The target was 4a-hydroxytetrahydrobiopterin dehydratase from Brevundimonas; the sequence may be one domain of it.

Target sequence: MVQPIPPSDIADAVAALEHWRYDPERRAIHRSLVFPGFVQALAAMVEIGFAAERANHHPEWFNVYDRLDIWLTTHDADGLSEKDLDLARSVDRLVAGRLATA

Starting nanobody, numbered sequentially along the chain: QVQLVESGGGLVQAGGSLRLSCAASGSISSFFLMGWYRQAPGKQRELVAVIYSDGVTFYADSVEGRSTISSDNAKNTVYLQLSSLKPEDTAVYYCNARRNVNADGVGTENYWGQGTQVTVSS

Computed backbone of the complex, before any changes:
Amino acid sequence: MVQPIPPSDIADAVAALEHWRYDPERRAIHRSLVFPGFVQALAAMVEIGFAAERANHHPEWFNVYDRLDIWLTTHDADGLSEKDLDLARSVDRLVAGRLATA
Amino acid sequence: QVQLVESGGGLVQAGGSLRLSCAASGSISSFFLMGWYRQAPGKQRELVAVIYSDGVTFYADSVEGRSTISSDNAKNTVYLQLSSLKPEDTAVYYCNARRNVNADGVGTENYWGQGTQVTVSS
């Protein structure tokens, strides 16, 4: 059973994540990623997918060409849990150095 | 070393408004987050509002709808507008700025101001 992060603690938990932002409508944290091209986005999705499977915690995501939007939430918790924060950190490690430069 | 100096606190009647300012001695563009925390006597410091370098804001539930955080990068200043103040908003308000020292997010520099007192009387 996954414990939700209490609403009063959400701001602090998200503030610790440089690249993720809270989405109140989805009760999720969100990151938008832009890769050099489609192949790099697809490769990253595969690597993130394996990490998600090992964690038994899976993202909601949307890809168009070189862009990947990822939302992390815990449906059983009706909001955020530590699994969301852990997977967010894994995503950040996996994509470090692989994104298009602004 | 960046220094943060808060101003704008004071005594105000319930229902009133205050604008808090946090002036940084250097560029605020290097921080991924600037924000405001508060600590009432005998309580733990709690987040009030933050603004990220991309302009996204986030508010604690206790002040949502009654506060606005904004930044002025040209002046290296972050503002917190508080309205409809209540006695429970009485606290010392601290400015906070955060910067990562490593690309993987390990090692965060936290800078804090000395605080400004807000006292709300009934």

No laboratory binding measurement supports the structures or outcomes below; all of them are computed predictions.

### Variant 1: Asp54→Gln, Val56→Asp

Asp54→Gln and Val56→Asp, both in CDR2, left predicted binding essentially unchanged, and the starting sequence remained the working design. There, binder Asp54 formed a salt bridge with target Arg21, and Val56 packed against the same arginine. In the variant, Gln54 made only slight contact with Arg21, while Asp56 formed a salt bridge with it. The acidic partner had in effect moved two positions along the loop, which probably explains the even result: Arg21 is positively charged and still had a negative charge beside it.

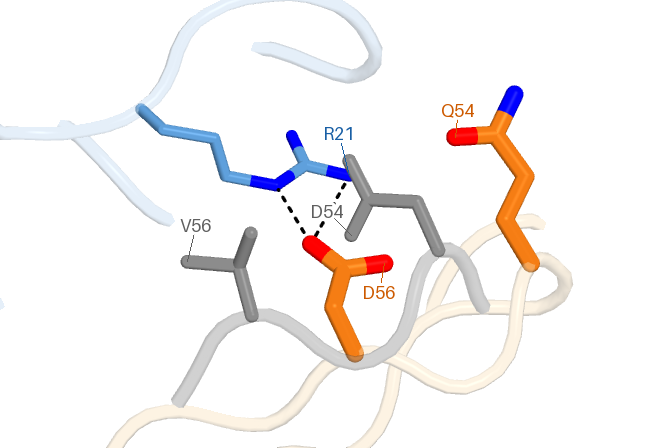
Asp54→Gln and Val56→Asp beside target Arg21, with old side chains in gray, new ones in orange and the target in blue. Each close-up shows one of several predicted models, with close polar atoms joined by dashes; the text counts only contacts that most of the models share.

### Variant 2: Asp54→Ser

With Asp54→Ser as the only edit, the variant was strongly disfavored by the calculation and was not carried forward. The working design's Asp54 supplied the salt bridge to target Arg21. Serine is small, polar and uncharged, so it could not replace that ionic contact, and here no second edit brought in another acid. The loss of charge is the likely reason for the drop. The model did not place this variant reliably, so its new contacts cannot be described.

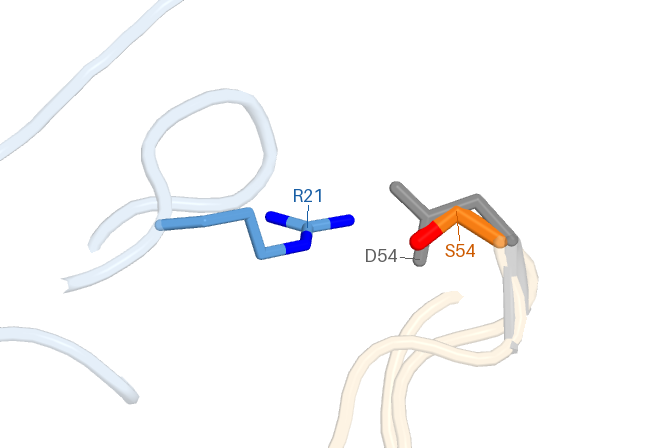
Asp54→Ser near target Arg21, with the variant laid onto the earlier design's pose.

### Variant 3: Phe32→Arg, Ser53→Arg, Asn100→His, Asn110→Asp

Phe32→Arg in CDR1, Ser53→Arg in CDR2, and Asn100→His and Asn110→Asp in CDR3 together made the modelled interface deteriorate sharply. The working design stayed as it was. In it, Phe32 packed on target Glu18 and Asn100 hydrogen-bonded to the same residue, whereas Ser53 and Asn110 had no steady contact with the target. An arginine at 32 might have been expected to suit the acidic Glu18, but no dependable placement emerged to show such a pairing. With four edits made at once, the loss cannot be assigned to any one of them.

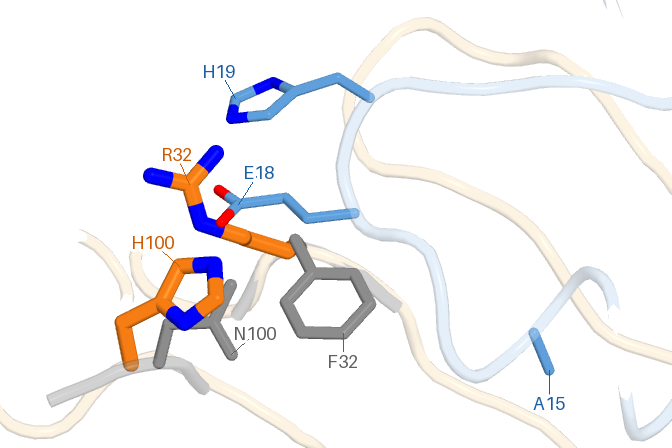
Phe32→Arg and Asn100→His near target Ala15, Glu18 and His19, laid onto the earlier design's pose.

### Variant 4: Arg98→Trp

The single CDR3 edit Arg98→Trp badly underperformed the working design in silico, and Arg98 was kept. That arginine only grazed target Ala15 and Ala16, so the recorded contacts do not account for so large a loss. The edit exchanged a flexible, positively charged side chain for a bulky, neutral aromatic one. Either the missing charge or the added bulk may have mattered, but the variant had no trustworthy modelled position from which to tell.

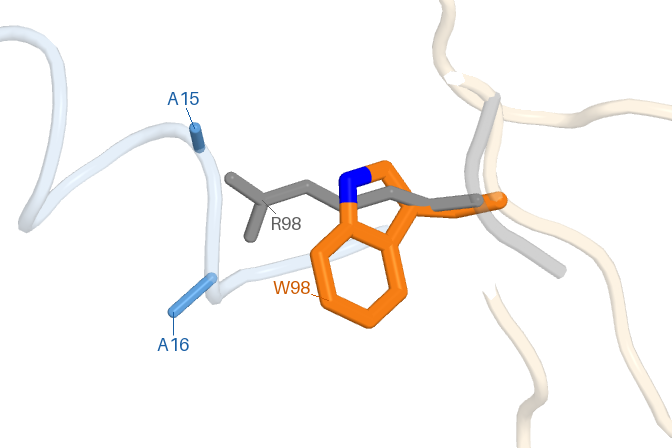
Arg98→Trp near target Ala15 and Ala16, laid onto the earlier design's pose.

### Variant 5: Tyr52→His, Asp54→Asn, Phe58→His, Arg98→Leu

Tyr52→His, Asp54→Asn and Phe58→His in CDR2, combined with Arg98→Leu in CDR3, gave weaker predicted binding, and the set was dropped. In the working design, Tyr52 packed on target Arg21, Asp54 formed a salt bridge with it, and Phe58 packed on Ala11 and Tyr22; Arg98 touched Ala15 and Ala16 only lightly. Asparagine is close to aspartate in size but lacks its charge, so losing the pairing with Arg21 probably contributed. The shares of the other three edits cannot be separated, and the new contacts were not resolved with confidence.

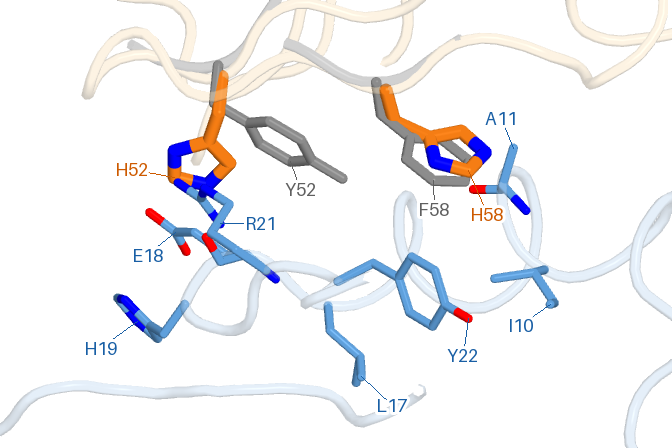
Tyr52→His and Phe58→His near target Ala11, Arg21 and Tyr22, laid onto the earlier design's pose.

### Variant 6: Phe58→Gln

Phe58→Gln in CDR2 was expected neither to enhance nor to reduce affinity noticeably, so the working design did not change. Phe58 had packed on target Ala11 and Tyr22. Gln58 kept the contact with Ala11 and lost the one with Tyr22. The retained contact may explain why the cost was so small: glutamine is polar, but its chain is long enough to cover a small alanine. The aromatic ring at 58 therefore did not appear essential in the model.

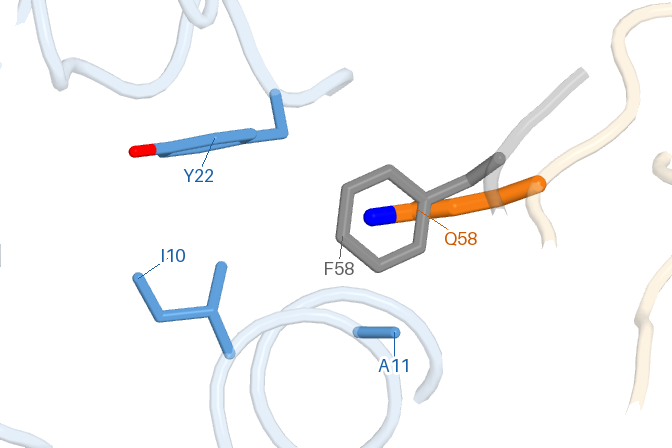
Phe58→Gln near target Ala11 and Tyr22.

### Variant 7: Val56→Pro

Val56→Pro, again in CDR2, was disfavored by the calculation, and valine stayed in the working design. Val56 had packed on target Arg21, next to the salt bridge made by Asp54. Proline is also nonpolar and similar in size, so neither polarity nor bulk offers a clear reason for the loss. The proline variant's position was uncertain, and the contacts leave the result unexplained.

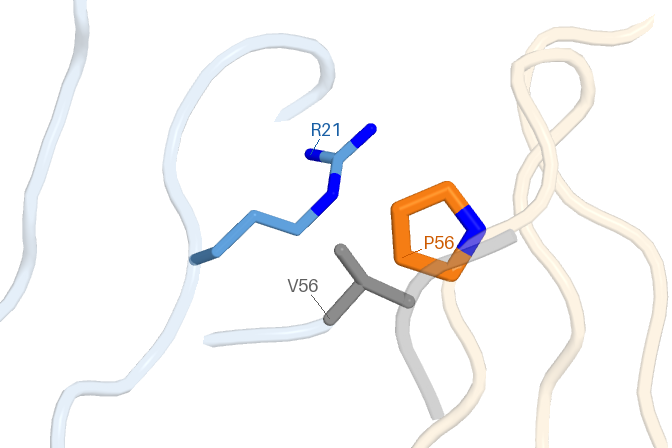
Val56→Pro near target Arg21.

### Variant 8: Tyr52→Arg, Asp54→Gly, Phe58→Leu, Arg98→Phe

Tyr52→Arg, Asp54→Gly and Phe58→Leu in CDR2, with Arg98→Phe in CDR3, were together expected to reduce affinity greatly, and none was carried forward. Tyr52 and Asp54 were the working design's partners for target Arg21, by packing and by salt bridge respectively. The edits put a positive charge at 52 and removed the negative one at 54, a poor match for a positively charged target residue. That is the likeliest contributor, although Phe58→Leu and Arg98→Phe were changed too and no settled pose was available to separate their effects.

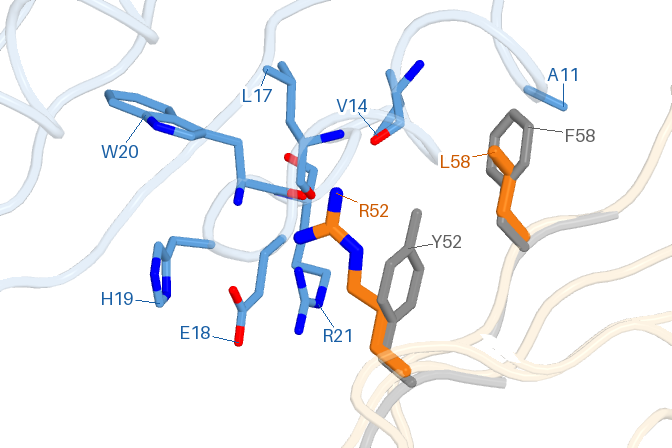
Tyr52→Arg and Phe58→Leu near target Ala11, Val14 and Arg21, laid onto the earlier design's pose.

### Variant 9: Leu33→Trp, Phe58→Ser

Leu33→Trp in CDR1 and Phe58→Ser in CDR2 produced much weaker predicted binding, and the working design was retained. Leu33 had packed on target Ala15, and Phe58 on Ala11 and Tyr22. One edit enlarged a side chain facing a small alanine, while the other cut a large nonpolar group down to a small polar one. Either mismatch could have contributed; the pair was not separated, and the model gave no firm placement.

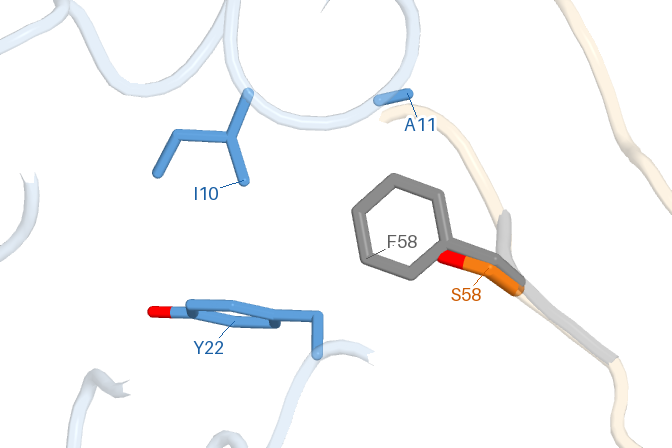
Phe58→Ser near target Ala11 and Tyr22, laid onto the earlier design's pose.

### Variant 10: Phe58→Leu

Phe58→Leu, made alone, outperformed the working design in silico and became the new one. Phe58 had packed on target Ala11 and Tyr22; Leu58 packed on Ala11 and Val14. Elsewhere, the side chain of binder Tyr52 gained a hydrogen bond to the backbone of Val14. Leucine is nonpolar and more compact than phenylalanine, which probably suits the small aliphatic residues here. Because this edit was favored alone, the earlier failure of the set containing it probably lay with its companions or their combination.

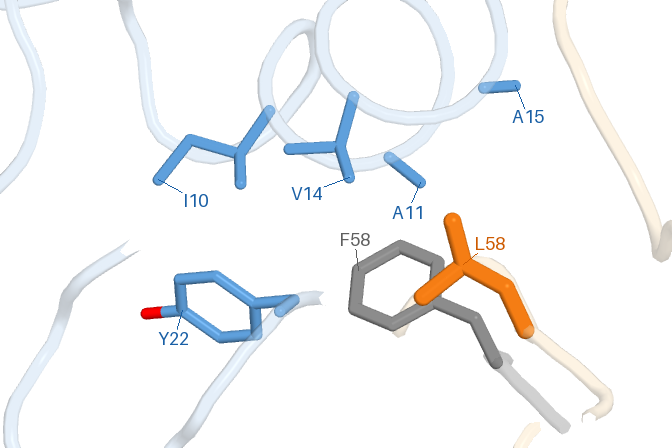
Phe58→Leu near target Ala11, Val14 and Tyr22.

### Variant 11: Tyr52→Gly, Asn100→Gln

Tyr52→Gly in CDR2 and Asn100→Gln in CDR3 caused the modelled interface to deteriorate severely, so both original residues were kept. In the working design, Tyr52 packed on target Arg21 and its side chain hydrogen-bonded to the backbone of Val14, while Asn100 packed on and hydrogen-bonded to Glu18. Glycine has no side chain with which to make either Tyr52 contact, a probable source of much of the loss. Glutamine keeps asparagine's amide but is longer; its separate effect is unknown.

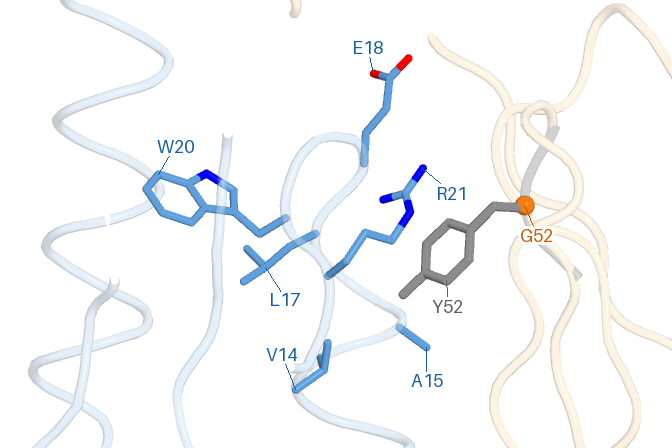
Tyr52→Gly near target Val14 and Arg21, laid onto the earlier design's pose.

### Variant 12: Phe32→Tyr, Leu33→Ala, Arg98→Lys, Asn100→Pro

Phe32→Tyr and Leu33→Ala in CDR1, with Arg98→Lys and Asn100→Pro in CDR3, scored far below the working design in predicted binding and were rejected. Previously, Phe32 and Asn100 had engaged target Glu18, Leu33 had packed on Ala15, and Arg98 had formed a salt bridge with Asp12. The variant was modelled on a different patch: Tyr32 packed on target Tyr65 and hydrogen-bonded to Asp66, Pro100 packed on Tyr65, Lys98 made slight contact with Asp66, and Ala33 had no steady contact. Shrinking Leu33 may have weakened the nonpolar anchoring at the original site, but four edits came together.

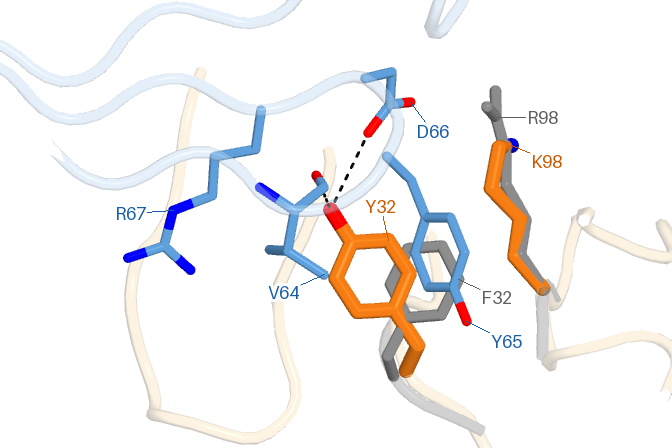
Phe32→Tyr and Arg98→Lys near target Tyr65 and Asp66, with the old binder laid onto the new pose.

### Variant 13: Tyr52→Trp, Val106→Arg

Tyr52→Trp in CDR2 and Val106→Arg in CDR3 gave stronger predicted binding, and both were carried into the working design. Tyr52 had packed on target Arg21 and hydrogen-bonded to the backbone of Val14. Trp52 packed on Val14, Ala15 and Arg21, and its side chain hydrogen-bonded to the backbone of Leu17; binder Val50 also gained packing on Ala15. Arg106, by contrast, sat close to target Arg93, a pairing of like charges. The larger aromatic surface at 52 is therefore the more plausible source of the gain, though the two edits were not tested apart.

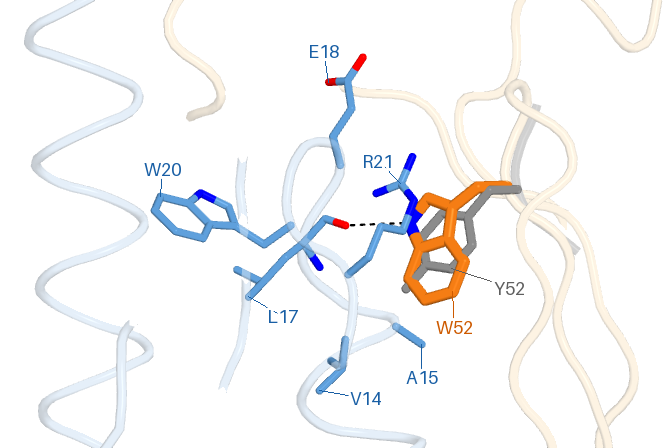
Tyr52→Trp near target Val14, Ala15, Leu17 and Arg21.

### Variant 14: Phe32→Tyr, Arg98→Leu

Phe32→Tyr in CDR1 and Arg98→Leu in CDR3 were heavily disfavored by the calculation, leaving the working design untouched. Phe32 had packed on target Glu18, and Arg98 had packed on Ala15 and formed a salt bridge with Asp12. Leucine could still offer nonpolar contact, but it has no charge to pair with the aspartate, which may explain part of the loss. Tyrosine's part remains unresolved, as does the variant's placement.

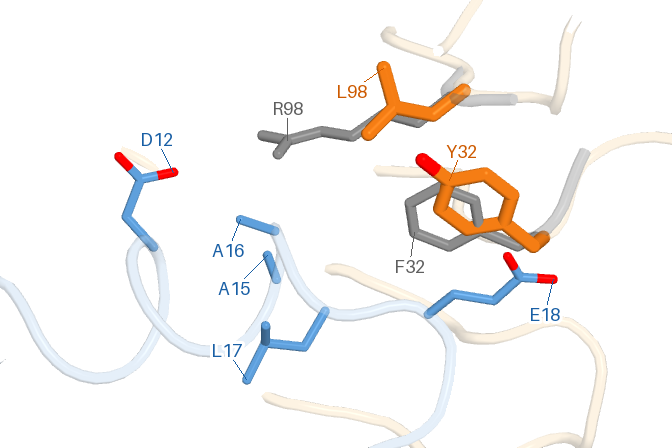
Phe32→Tyr and Arg98→Leu near target Asp12, Ala15 and Glu18, laid onto the earlier design's pose.

### Variant 15: Phe32→Leu, Trp52→Asp

Phe32→Leu in CDR1 and Trp52→Asp in CDR2 were expected to reduce affinity by a wide margin, and the working design stood. Phe32 had packed on target Glu18. Trp52 had covered Val14, Ala15 and Arg21 and hydrogen-bonded to the backbone of Leu17. Aspartate is small and charged; although it could in principle attract Arg21, it cannot supply tryptophan's broad nonpolar surface. That loss probably weighed heavily, with an unknown share from Phe32→Leu.

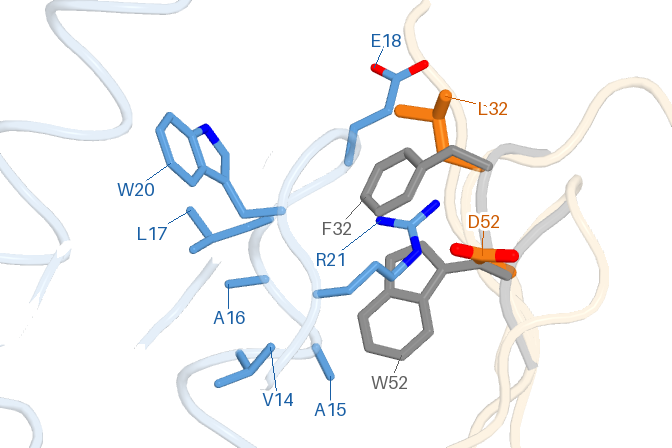
Trp52→Asp and Phe32→Leu near target Val14, Ala15, Glu18 and Arg21, laid onto the earlier design's pose.

### Variant 16: Leu33→Tyr, Trp52→Val, Asn100→Val, Ala103→Ile

Leu33→Tyr in CDR1, Trp52→Val in CDR2, and Asn100→Val and Ala103→Ile in CDR3 together led to a steep fall in predicted binding, and none was kept. Leu33 had packed on target Ala15, Trp52 had spanned Val14, Ala15 and Arg21, Asn100 had hydrogen-bonded to Glu18, and Ala103 had only brushed Ala96. Valine is nonpolar, but it is much smaller than tryptophan and, unlike asparagine, has no polar side-chain group for Glu18. Both losses may have counted, though the set does not isolate either.

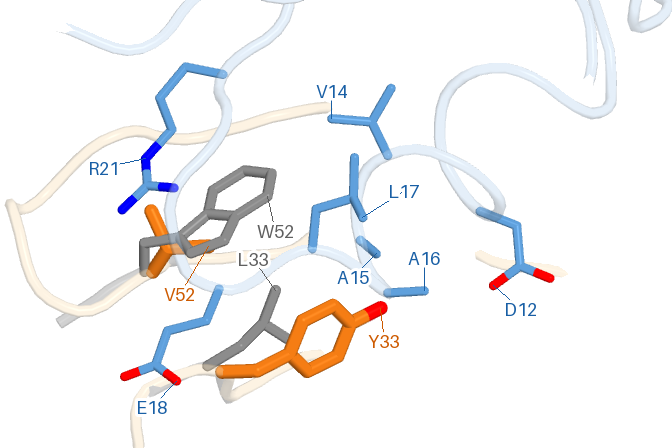
Trp52→Val and Leu33→Tyr near target Val14, Ala15, Leu17 and Arg21, laid onto the earlier design's pose.

### Variant 17: Phe32→Trp, Arg98→Lys, Asn102→Thr, Asp104→Phe

Phe32→Trp in CDR1, with Arg98→Lys, Asn102→Thr and Asp104→Phe in CDR3, improved the modelled interface, and all four edits entered the working design. Phe32 had packed on target Glu18; Trp32 packed on both Leu17 and Glu18. Lys98 lost the salt bridge with Asp12 and most of the contact with Ala15. Thr102, like Asn102, had no steady contact, and Phe104 gave up only a slight touch on Arg93. The wider aromatic surface of Trp32 is the likeliest gain visible in the contacts, but the edits were not separated.

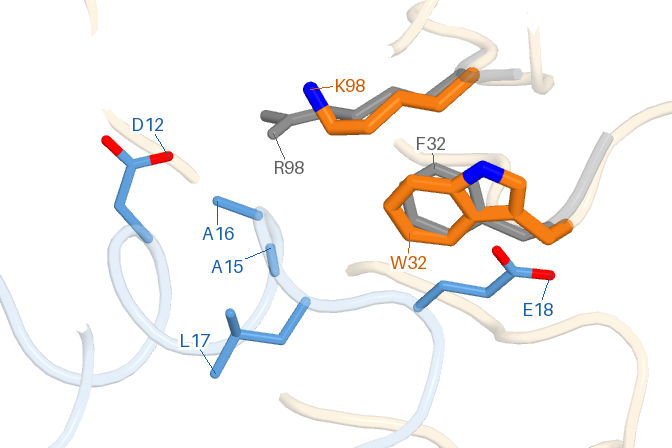
Phe32→Trp and Arg98→Lys near target Asp12, Ala15, Leu17 and Glu18.

### Final design

The last working design was the overall best, with much stronger predicted binding than the starting nanobody.

Final nanobody sequence: QVQLVESGGGLVQAGGSLRLSCAASGSISSFWLMGWYRQAPGKQRELVAVIWSDGVTLYADSVEGRSTISSDNAKNTVYLQLSSLKPEDTAVYYCNAKRNVTAFGRGTENYWGQGTQVTVSS

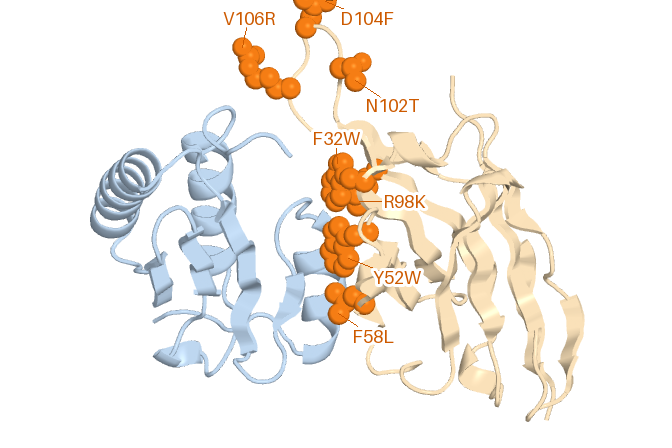
The whole final complex, with the target in pale blue, the binder in pale orange and the side chains that differ from the start as orange spheres.

### What this target wants from a binder

The predictions favor a largely nonpolar surface against target Ala11, Val14, Ala15 and Leu17, bordered by matched polar and charged contacts. Position 58 suits a compact aliphatic side chain: leucine was favored alone, while glutamine was merely tolerated in place of phenylalanine. Position 52 appears to want a large aromatic, with tryptophan the best seen; smaller or charged replacements all came in losing combinations. Tryptophan also looks promising at 32, though its gain came alongside other edits. Leucine at 33 is best kept, since every set that changed it lost, but no variant tested it alone.

Target Arg21 calls for an acid. Asp54 filled that role, and an acid at 56 appeared able to take over when 54 became neutral; serine at 54 alone was costly, as was proline at 56. Asn100, which hydrogen-bonded to Glu18, is also worth keeping, although its replacements were never isolated. At 98, a positive charge seems the safer choice: tryptophan failed alone, and lysine appeared in one losing set and one favored set. Above all, the predictions advise against removing the acid facing Arg21 without a substitute, or trimming the aromatic surface at 52.